Student: The target is hydrogenase isoenzymes formation protein HypC, from Eubacteriales: MCLAVPAKIKSIDGNMAYADMFGIEKIVDIELIQNPHRDDYILVHAGFAIEKINMEYYDYLQQIFEQETYEEADTDEK

The starting nanobody, numbered sequentially, is: QVQLVESGGGLVQAGGTLKLSCAASGSVSISDIAAWYRQAPGKQRELVASITSVGSTKYADSVKGRFTISKDNAENTLYLRMNSLKPEDTAVYYCKAFQFYFDSVDKYWGQGTQVTVSS

Computed backbone of the complex, before any changes:
């Protein structure tokens, strides 16, 4: 099973970036990303960016992950 | 102990072609993500090309259209074919393997092979 998680780059410092993952900021190694920029969308595995993706695919993955979260969470028990 | 060994470097005239190999051995595998880097004298090491487990490739702008990364999983070997070589391609070329696990990434470097392109 693929464990890659979609993220958005918020800031870059060398080969490291702060990236947003479902509202949480994480430090990610971006050394494999060519020409990385703020607001780029990436796939992350174990703190490591493996691929740059476009916004359409990022939005799609975000919707899938959010849908799975809602279906697994019992919101009636708040 | 070195488990990634580059070969195929040497002296070549501008416009020439060279093919680099990186043989992995022991527990080190190039089947996940593998990449070629280079470092010219007085410059920072730069990523040249990478290839994923499914064969997807990426290249630095400076080498697109001239270099081709490939791999042979059965032989556990990474390749870089370099066409239309220029003097600015002169550098030590390193291979790097990334081995992905559920919650970690192990990284391995080769020792490098010299490529010199004469004008």
């Amino acid at each position: 099973m693929c464990l890659a998680v979609p993220a958005k780059i918020k800031s870059i410092d060398g080969n490291m970036a702060y990236a947003d993952m479902f509202g949480i900021e994480k430090i990610v190694d971006i050394e494999l990303i060519q020409n990385p920029h703020r607001d780029d969308y990436i796939l992350v595995h174990a703190g490591f960016a493996i691929e740059k993706i476009n916004m359409e695919y990022y939005d799609y993955l975000q919707q899938i992950f959010e849908q799975e979260t809602y279906e697994e969470a019992d919101t009636d028990e708040k | 102990q070195v488990q990634l060994v580059e070969s195929g470097g040497g002296l070549v005239q501008a416009g020439g072609t060279l093919k680099l190999s990186c043989a992995a051995s022991g527990s080190v595998s190039i089947s996940d993500i593998a990449a070629w880097y280079r470092q010219a004298p007085g410059k920072q090491r730069e990523l040249v090309a990478s290839i994923t487990s499914v064969g997807s490739t990426k290249y630095a702008d400076s080498v697109k259209g001239r270099f081709t990364i490939s791999k042979d999983n059965a032989e556990n070997t990474l390749y870089l074919r370099m066409n239309s070589l220029k003097p600015e391609d002169t550098a030590v070329y390193y291979c790097k393997a990334f081995q992905f696990y559920f919650d970690s990434v192990d990284k391995y470097w080769g020792q490098g092979t010299q490529v010199t392109v004469s004008s």

Tutor: All structures and binding effects here are model predictions, with nothing measured in an assay.

Student: Which direction does affinity move with F100A+V105S?

Tutor: Sharply downward, the model predicts. In the binder's CDR3, Phe100 lies against the target's His45, Phe48 and Ile50, and Val105 also meets Phe48. With both shortened, no reliable complex emerges, probably because too little nonpolar surface remains to cover that patch.

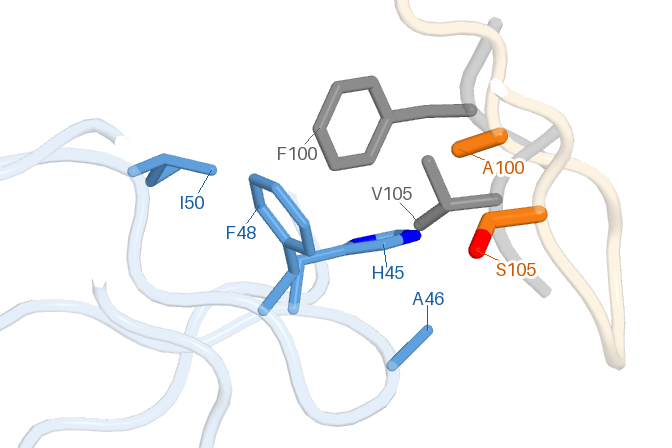
F100A+V105S overlaid on the parent's pose near His45, Phe48 and Ile50, with old side chains gray, new ones orange and target residues blue. Here and below, any dashes link polar atoms that lie close in one sampled model; the text goes by what most predictions agree on, which may be fewer bonds.

Student: Say what A35F+F100Q does to the interaction.

Tutor: It loosens the predicted interaction greatly, leaving no trustworthy pose. Ala35 in CDR1 only grazes the target's Leu32, so a ring may not fit there, while glutamine replaces Phe100's hydrophobic contact surface with a polar amide. Either could be responsible.

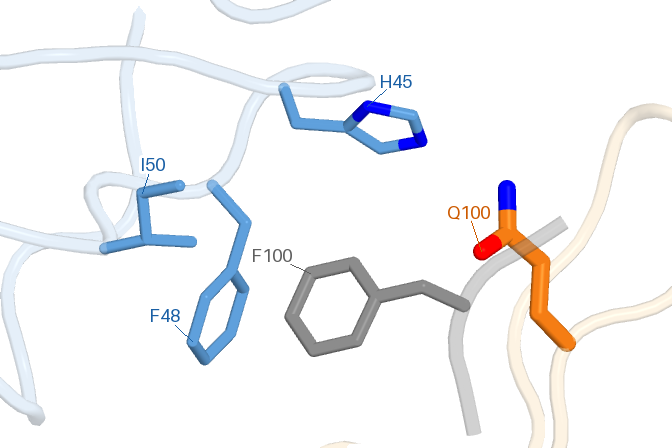
F100Q overlaid on the parent's pose, with His45, Phe48 and Ile50.

Student: True or false: compared with the parent, T52L+S53A changes binding very little.

Tutor: False; predicted binding improves, and this candidate becomes the parent. Neither original CDR2 residue holds a lasting contact. Ala53 still has none, but Leu52 brushes the target's Ile50 and Glu51. It may extend the hydrophobic interface, though so light a touch is weak evidence.

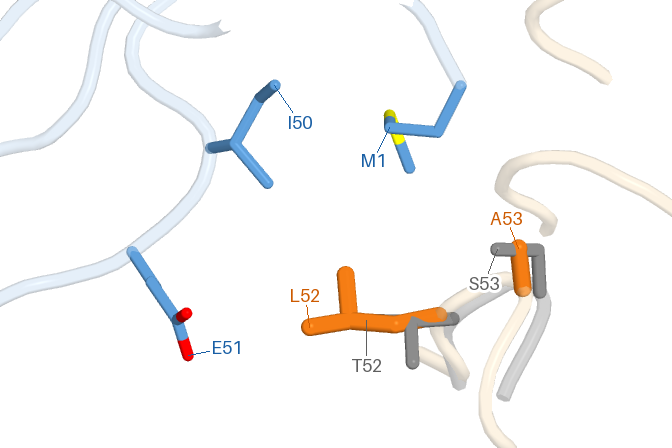
T52L+S53A with the target's Met1, Ile50 and Glu51.

Student: Is F100L+F102P an upgrade?

Tutor: Yes, a predicted upgrade, and both mutations carry forward. Leu100 retains only the target's His45 among Phe100's partners. Pro102 keeps Phe102's contact with the target's Cys2 but loses its backbone hydrogen bond to His45. Meanwhile, the binder's Lys107 gains salt bridges to Asp29 and Glu31. Proline restricts the backbone, so CDR3 may settle into a more favorable shape.

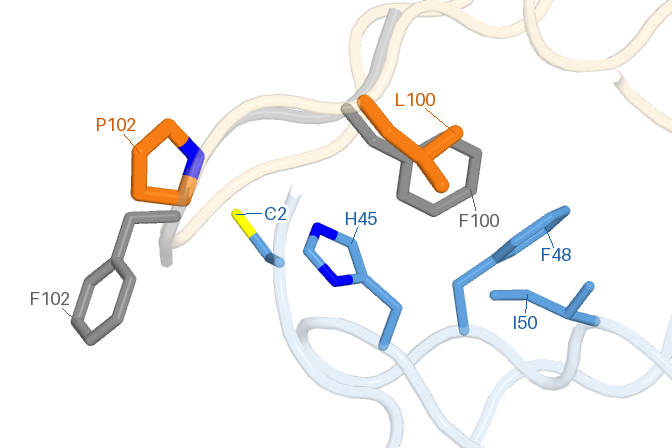
F100L+F102P with Cys2, His45, Phe48 and Ile50.

Student: Is Y59D+P102E predicted to strengthen or weaken binding?

Tutor: Neither; predicted binding stays about the same, so the parent stays. CDR2 position 59 skims the target's Gln34 either way. Glu102 trades proline's Cys2 contact for a faint one with His45, suggesting that neither proline nor that contact is indispensable.

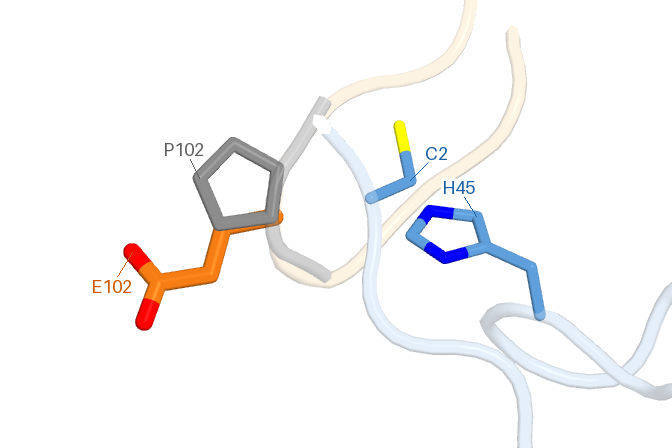
P102E with the target's Cys2 and His45.

Student: State how F98Y+Y101F alters the interaction.

Tutor: It leaves the computed interaction essentially unaltered, and neither mutation is kept. In CDR3, Tyr98 preserves the ring's contacts with the target's Glu31, Leu32 and Phe48, adding a hydrogen bond to Glu31 without evident benefit. Position 101 bonds to the target's His45 through the backbone, which needs no tyrosine hydroxyl.

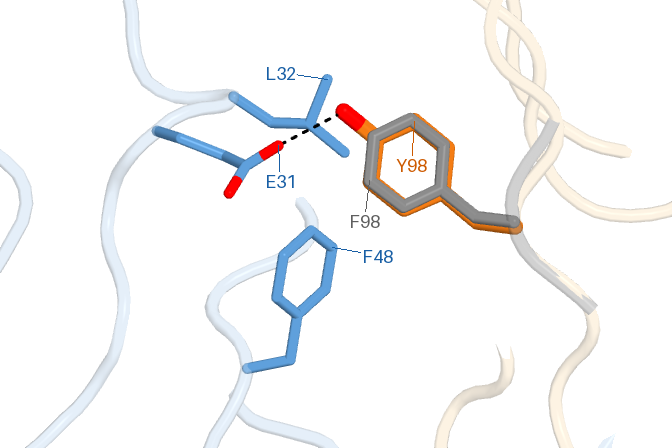
F98Y with Glu31, Leu32 and Phe48.

Student: Which way does affinity go with S50I+F98H?

Tutor: Steeply downward in the prediction, with no dependable binding geometry. Histidine is smaller and more polar than Phe98, and probably suits the target's Leu32 and Phe48 less well. Isoleucine could also crowd Leu32, which Ser50 in CDR2 just reaches.

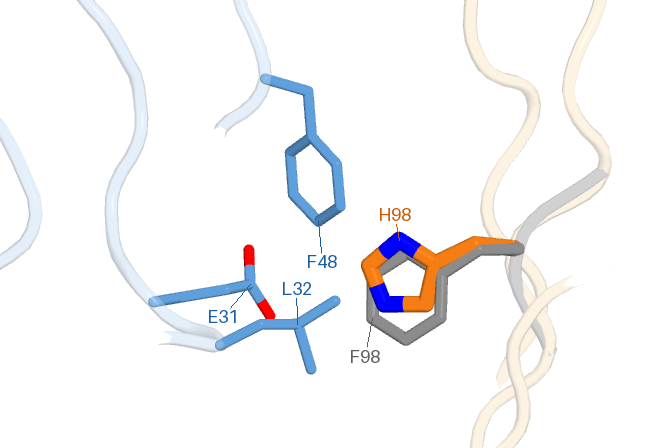
F98H overlaid on the parent's pose, with Glu31, Leu32 and Phe48.

Student: What does I33M+Y59W do to the interaction?

Tutor: It loosens it greatly, according to the model. In CDR1, Met33 keeps isoleucine's contacts with the target's Leu32 and Ile50 and adds Phe48. Trp59 turns a slight touch on Gln34 into a backbone hydrogen bond. However, the binder's Leu47, Leu52 and Pro102 lose their hold on Gln34, Ile50 and Cys2, respectively. Local gains seem to come at the expense of overall fit.

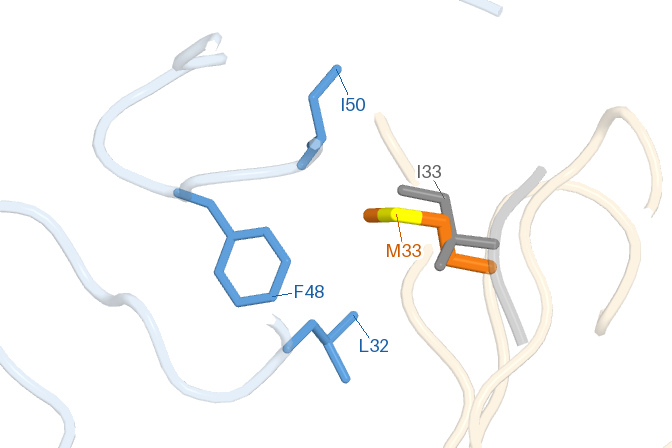
I33M with Leu32, Phe48 and Ile50.

Student: True or false: L100V+Y101F makes little difference.

Tutor: False; predicted binding deteriorates. Both positions keep their contacts with the target's His45, but the binder's Pro102 leaves Cys2. Since Phe101 was tolerated alongside Tyr98, valine is the likelier cause: it is shorter than leucine and branches nearer the backbone, which may shift the loop.

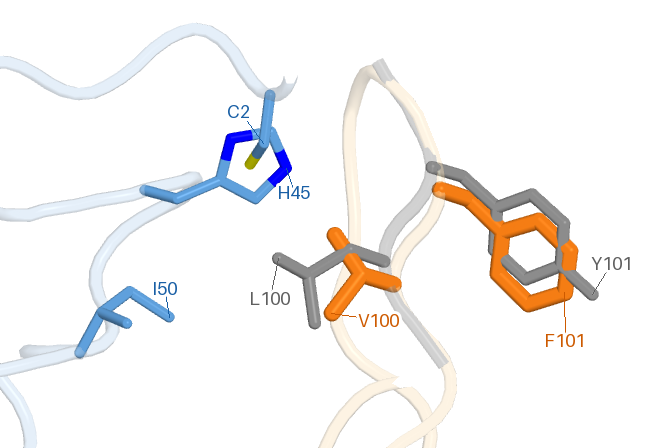
L100V+Y101F with Cys2, His45 and Ile50.

Student: Is Y101E+V105T an upgrade?

Tutor: No, a large predicted downgrade, without a convincing pose. Threonine puts a hydroxyl where Val105 meets the target's Phe48 ring. Glutamate could in principle retain Tyr101's backbone bond to His45, but brings negative charge toward an acidic target. Both changes may contribute.

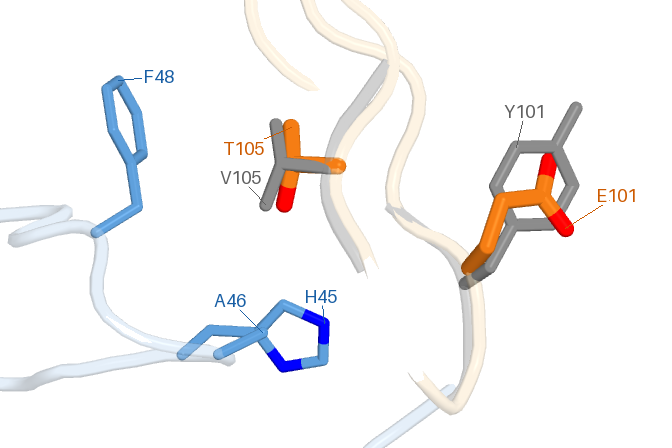
Y101E+V105T overlaid on the parent's pose, with His45, Ala46 and Phe48.

Student: Should L52R+F98M strengthen or weaken binding?

Tutor: It is predicted to weaken it severely, and the model cannot place the binder with confidence. Arginine puts a charge where Leu52 rests on the target's Ile50. Methionine is hydrophobic, but lacks the flat, rigid face that Phe98 presents to Glu31, Leu32 and Phe48.

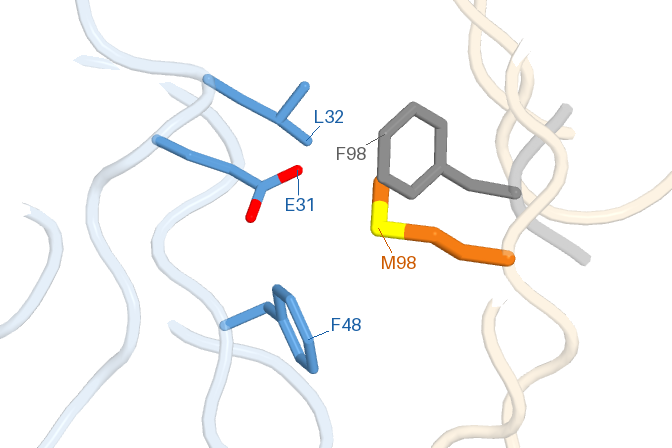
F98M with Glu31, Leu32 and Phe48.

Student: How does Y101Q+V105I alter the interaction?

Tutor: The modelled interaction is diminished. Gln101 retains the backbone bond to the target's His45, and Ile105 touches His45 as well as valine's partner, Phe48. Yet the binder's Leu52 loses Ile50, Pro102 loses Cys2, and Lys107 loses its bridge to Glu31. Extra bulk at 105 or the missing ring at 101 may reposition the binder.

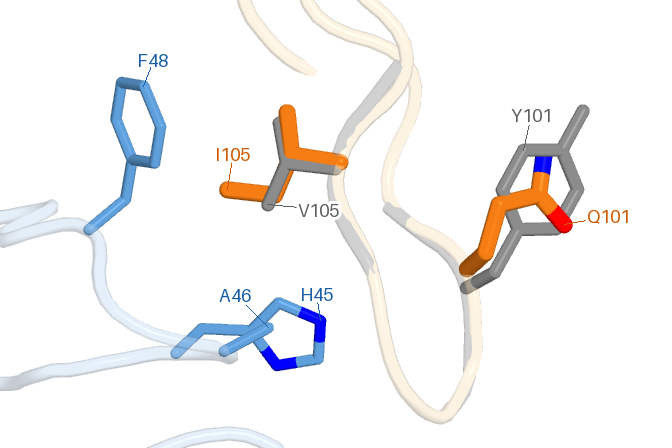
Y101Q+V105I with His45, Ala46 and Phe48.

Student: Where does affinity move with L100F+P102R?

Tutor: Downward, by prediction. Phe100 again reaches beyond the target's His45 to Phe48 and Ile50, and Arg102 swaps the Cys2 contact for a backbone bond to His45. The binder's Lys107 loses both salt bridges. This roughly reverses F100L+F102P, hinting that broader contact at 100 need not suit the whole loop.

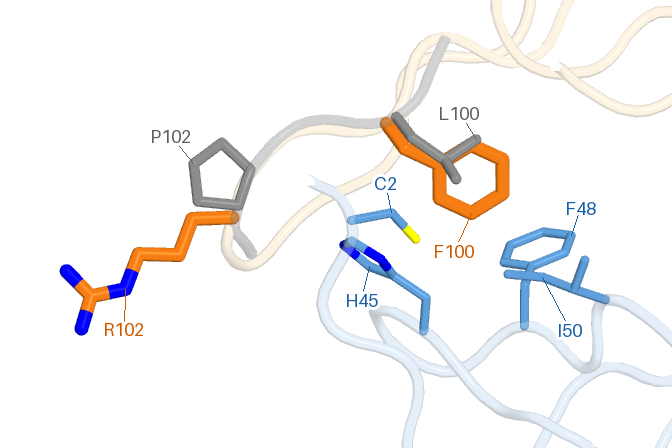
L100F+P102R with Cys2, His45, Phe48 and Ile50.

Student: Say what F98L+S104A does to the interaction.

Tutor: It loosens the computed interaction drastically, and no credible pose remains. Ser104 in CDR3 only skirts the target's His45 and Ala46, so suspicion falls on losing Phe98's ring against Leu32 and Phe48. Histidine, methionine and leucine at 98 all accompany large losses, though always with a second mutation.

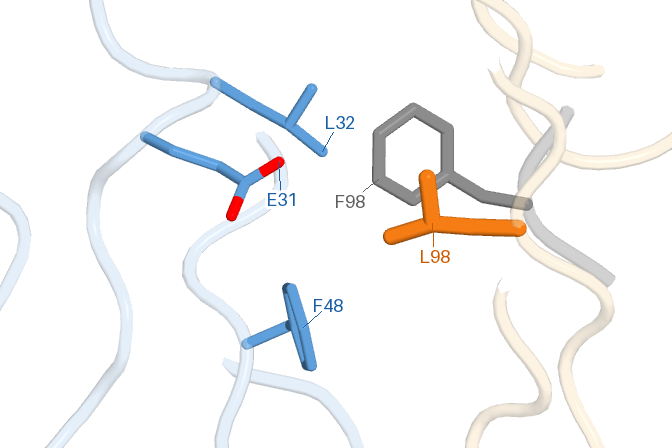
F98L with Glu31, Leu32 and Phe48.

Student: True or false: K96Y+K107Y leaves binding much as it is.

Tutor: False; predicted binding deteriorates badly, with no well-defined complex. Both CDR3 lysines form salt bridges with the target's Glu31, and Lys107 also pairs with Asp29 and leans on Phe48. Tyrosines cannot balance those negative charges, which plausibly explains the loss.

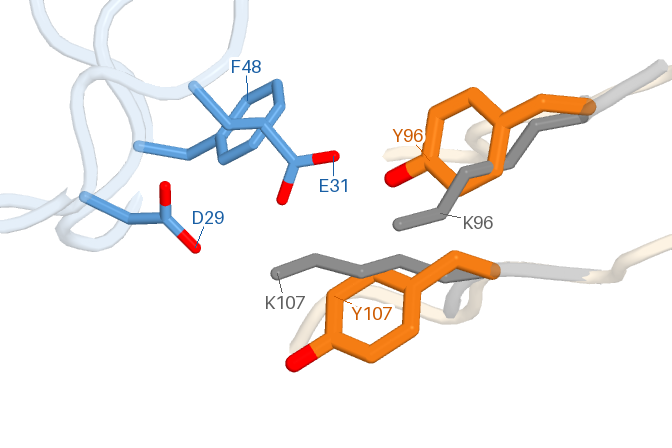
K96Y+K107Y overlaid on the parent's pose, with Asp29, Glu31 and Phe48.

Student: Is L52Y+P102S an upgrade?

Tutor: No, a predicted downgrade. Tyr52 keeps leucine's contact with the target's Ile50 and adds a hydrogen bond to its backbone, while Ser102 only brushes Cys2 and His45. Losing proline's closer contact could matter, but Glu102 was tolerated without it, so the contacts leave this result unexplained.

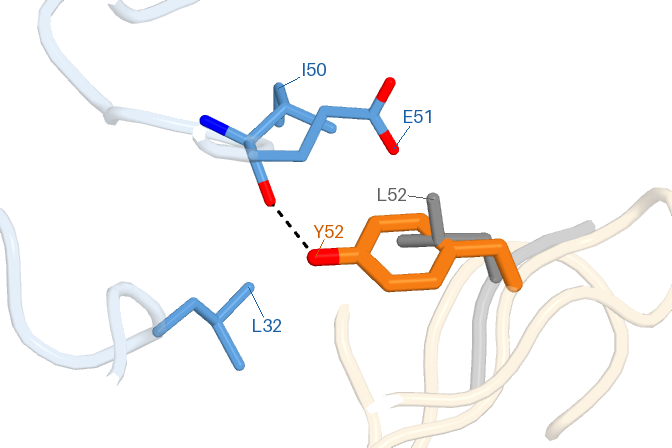
L52Y with Leu32, Ile50 and Glu51.

Student: Is K58S+K107W expected to strengthen or weaken binding?

Tutor: It is predicted to strengthen it, making this the new parent. CDR2 position 58 remains at the fringe of the target's Gln34. Trp107 gives up the bridges to Asp29 and Glu31 but keeps contact with Phe48, and the binder's Leu52 now rests against Glu51. A broad ring beside Phe48 may outweigh the lost charge pairs, though Ser58 could contribute. This also points to Lys96 as the costlier loss in K96Y+K107Y.

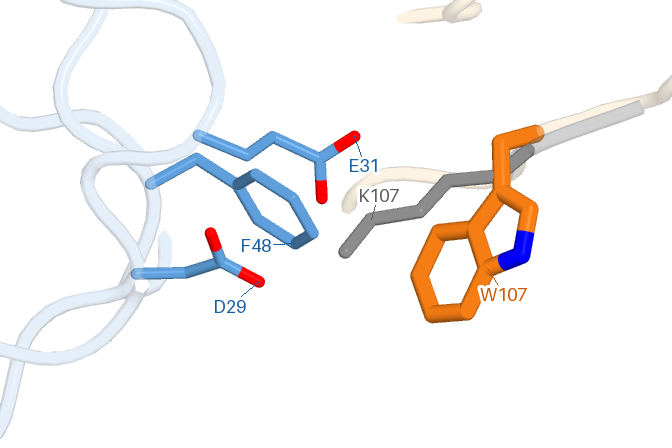
K107W with Asp29, Glu31 and Phe48.

Student: State how D103N+S104E alters the interaction.

Tutor: The predicted interaction is diminished. Before and after, CDR3 position 103 lightly touches the target's Ala46, and 104 lightly touches His45 and Ala46. These contacts offer no explanation, though moving a negative charge along the loop might disturb its shape.

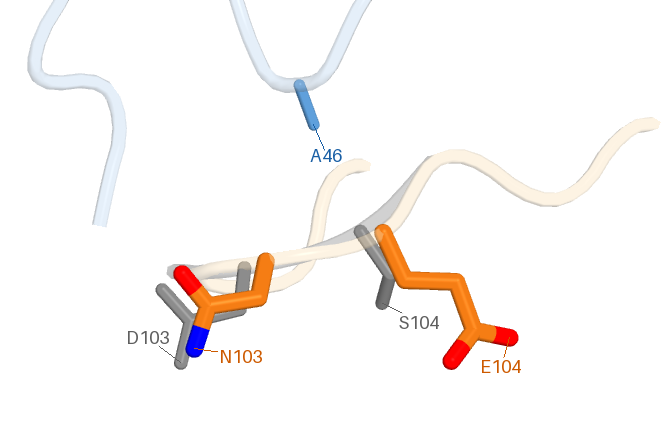
D103N+S104E with the target's Ala46.

Student: Which direction does affinity move with S50N+L52D?

Tutor: Downward, the model says. Asn50 meets the target's Leu32 more fully than serine does. But Asp52 gives up leucine's contacts with Ile50 and Glu51 and sets a negative charge beside Glu51, so repulsion and lost hydrophobic contact are likely causes.

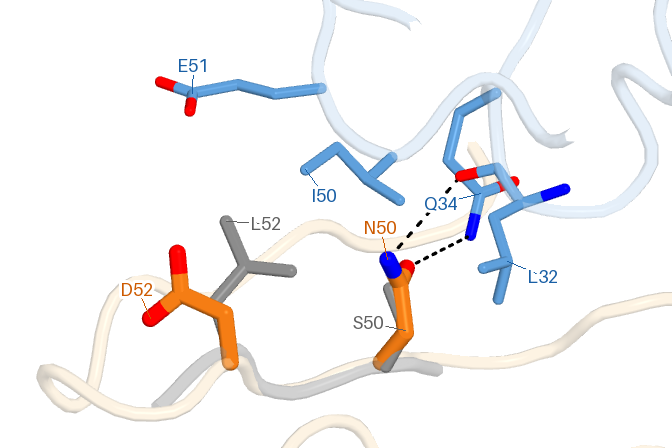
S50N+L52D with Leu32, Gln34, Ile50 and Glu51.

Student: Which design comes out best overall?

Tutor: The one combining T52L+S53A, F100L+F102P and K58S+K107W. Its predicted binding is far better than the starting nanobody's, with moderate confidence in the interface.

Its sequence is: QVQLVESGGGLVQAGGTLKLSCAASGSVSISDIAAWYRQAPGKQRELVASILAVGSTSYADSVKGRFTISKDNAENTLYLRMNSLKPEDTAVYYCKAFQLYPDSVDWYWGQGTQVTVSS

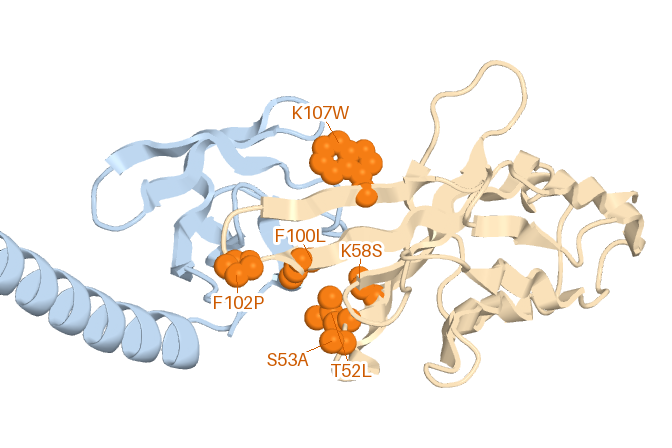
The final complex, with the target pale blue, the binder pale orange and side chains that differ from the start as orange spheres.

Student: What does this target want from a binder?

Tutor: The predictions favor hydrophobic cover over the target's Leu32, Phe48 and Ile50. On the binder, that means phenylalanine or tyrosine at 98, Ile33 and framework Leu47 against Leu32, Leu52 against Ile50, and Val105 and Trp107 against Phe48. At the target's His45, they favor Leu100 and a backbone hydrogen bond from an aromatic residue at 101.

The best model also keeps polar anchors: the binder's Lys96 and framework Tyr37 hold the target's Glu31, and framework Asp61 hydrogen-bonds to Asn35.

The predictions argue against losing the six-membered ring at 98, small or polar residues at 100, polar ones at 105, charge at 52, and added bulk that gains one contact while displacing others. Because every candidate carries two mutations, these preferences for individual positions remain inferences.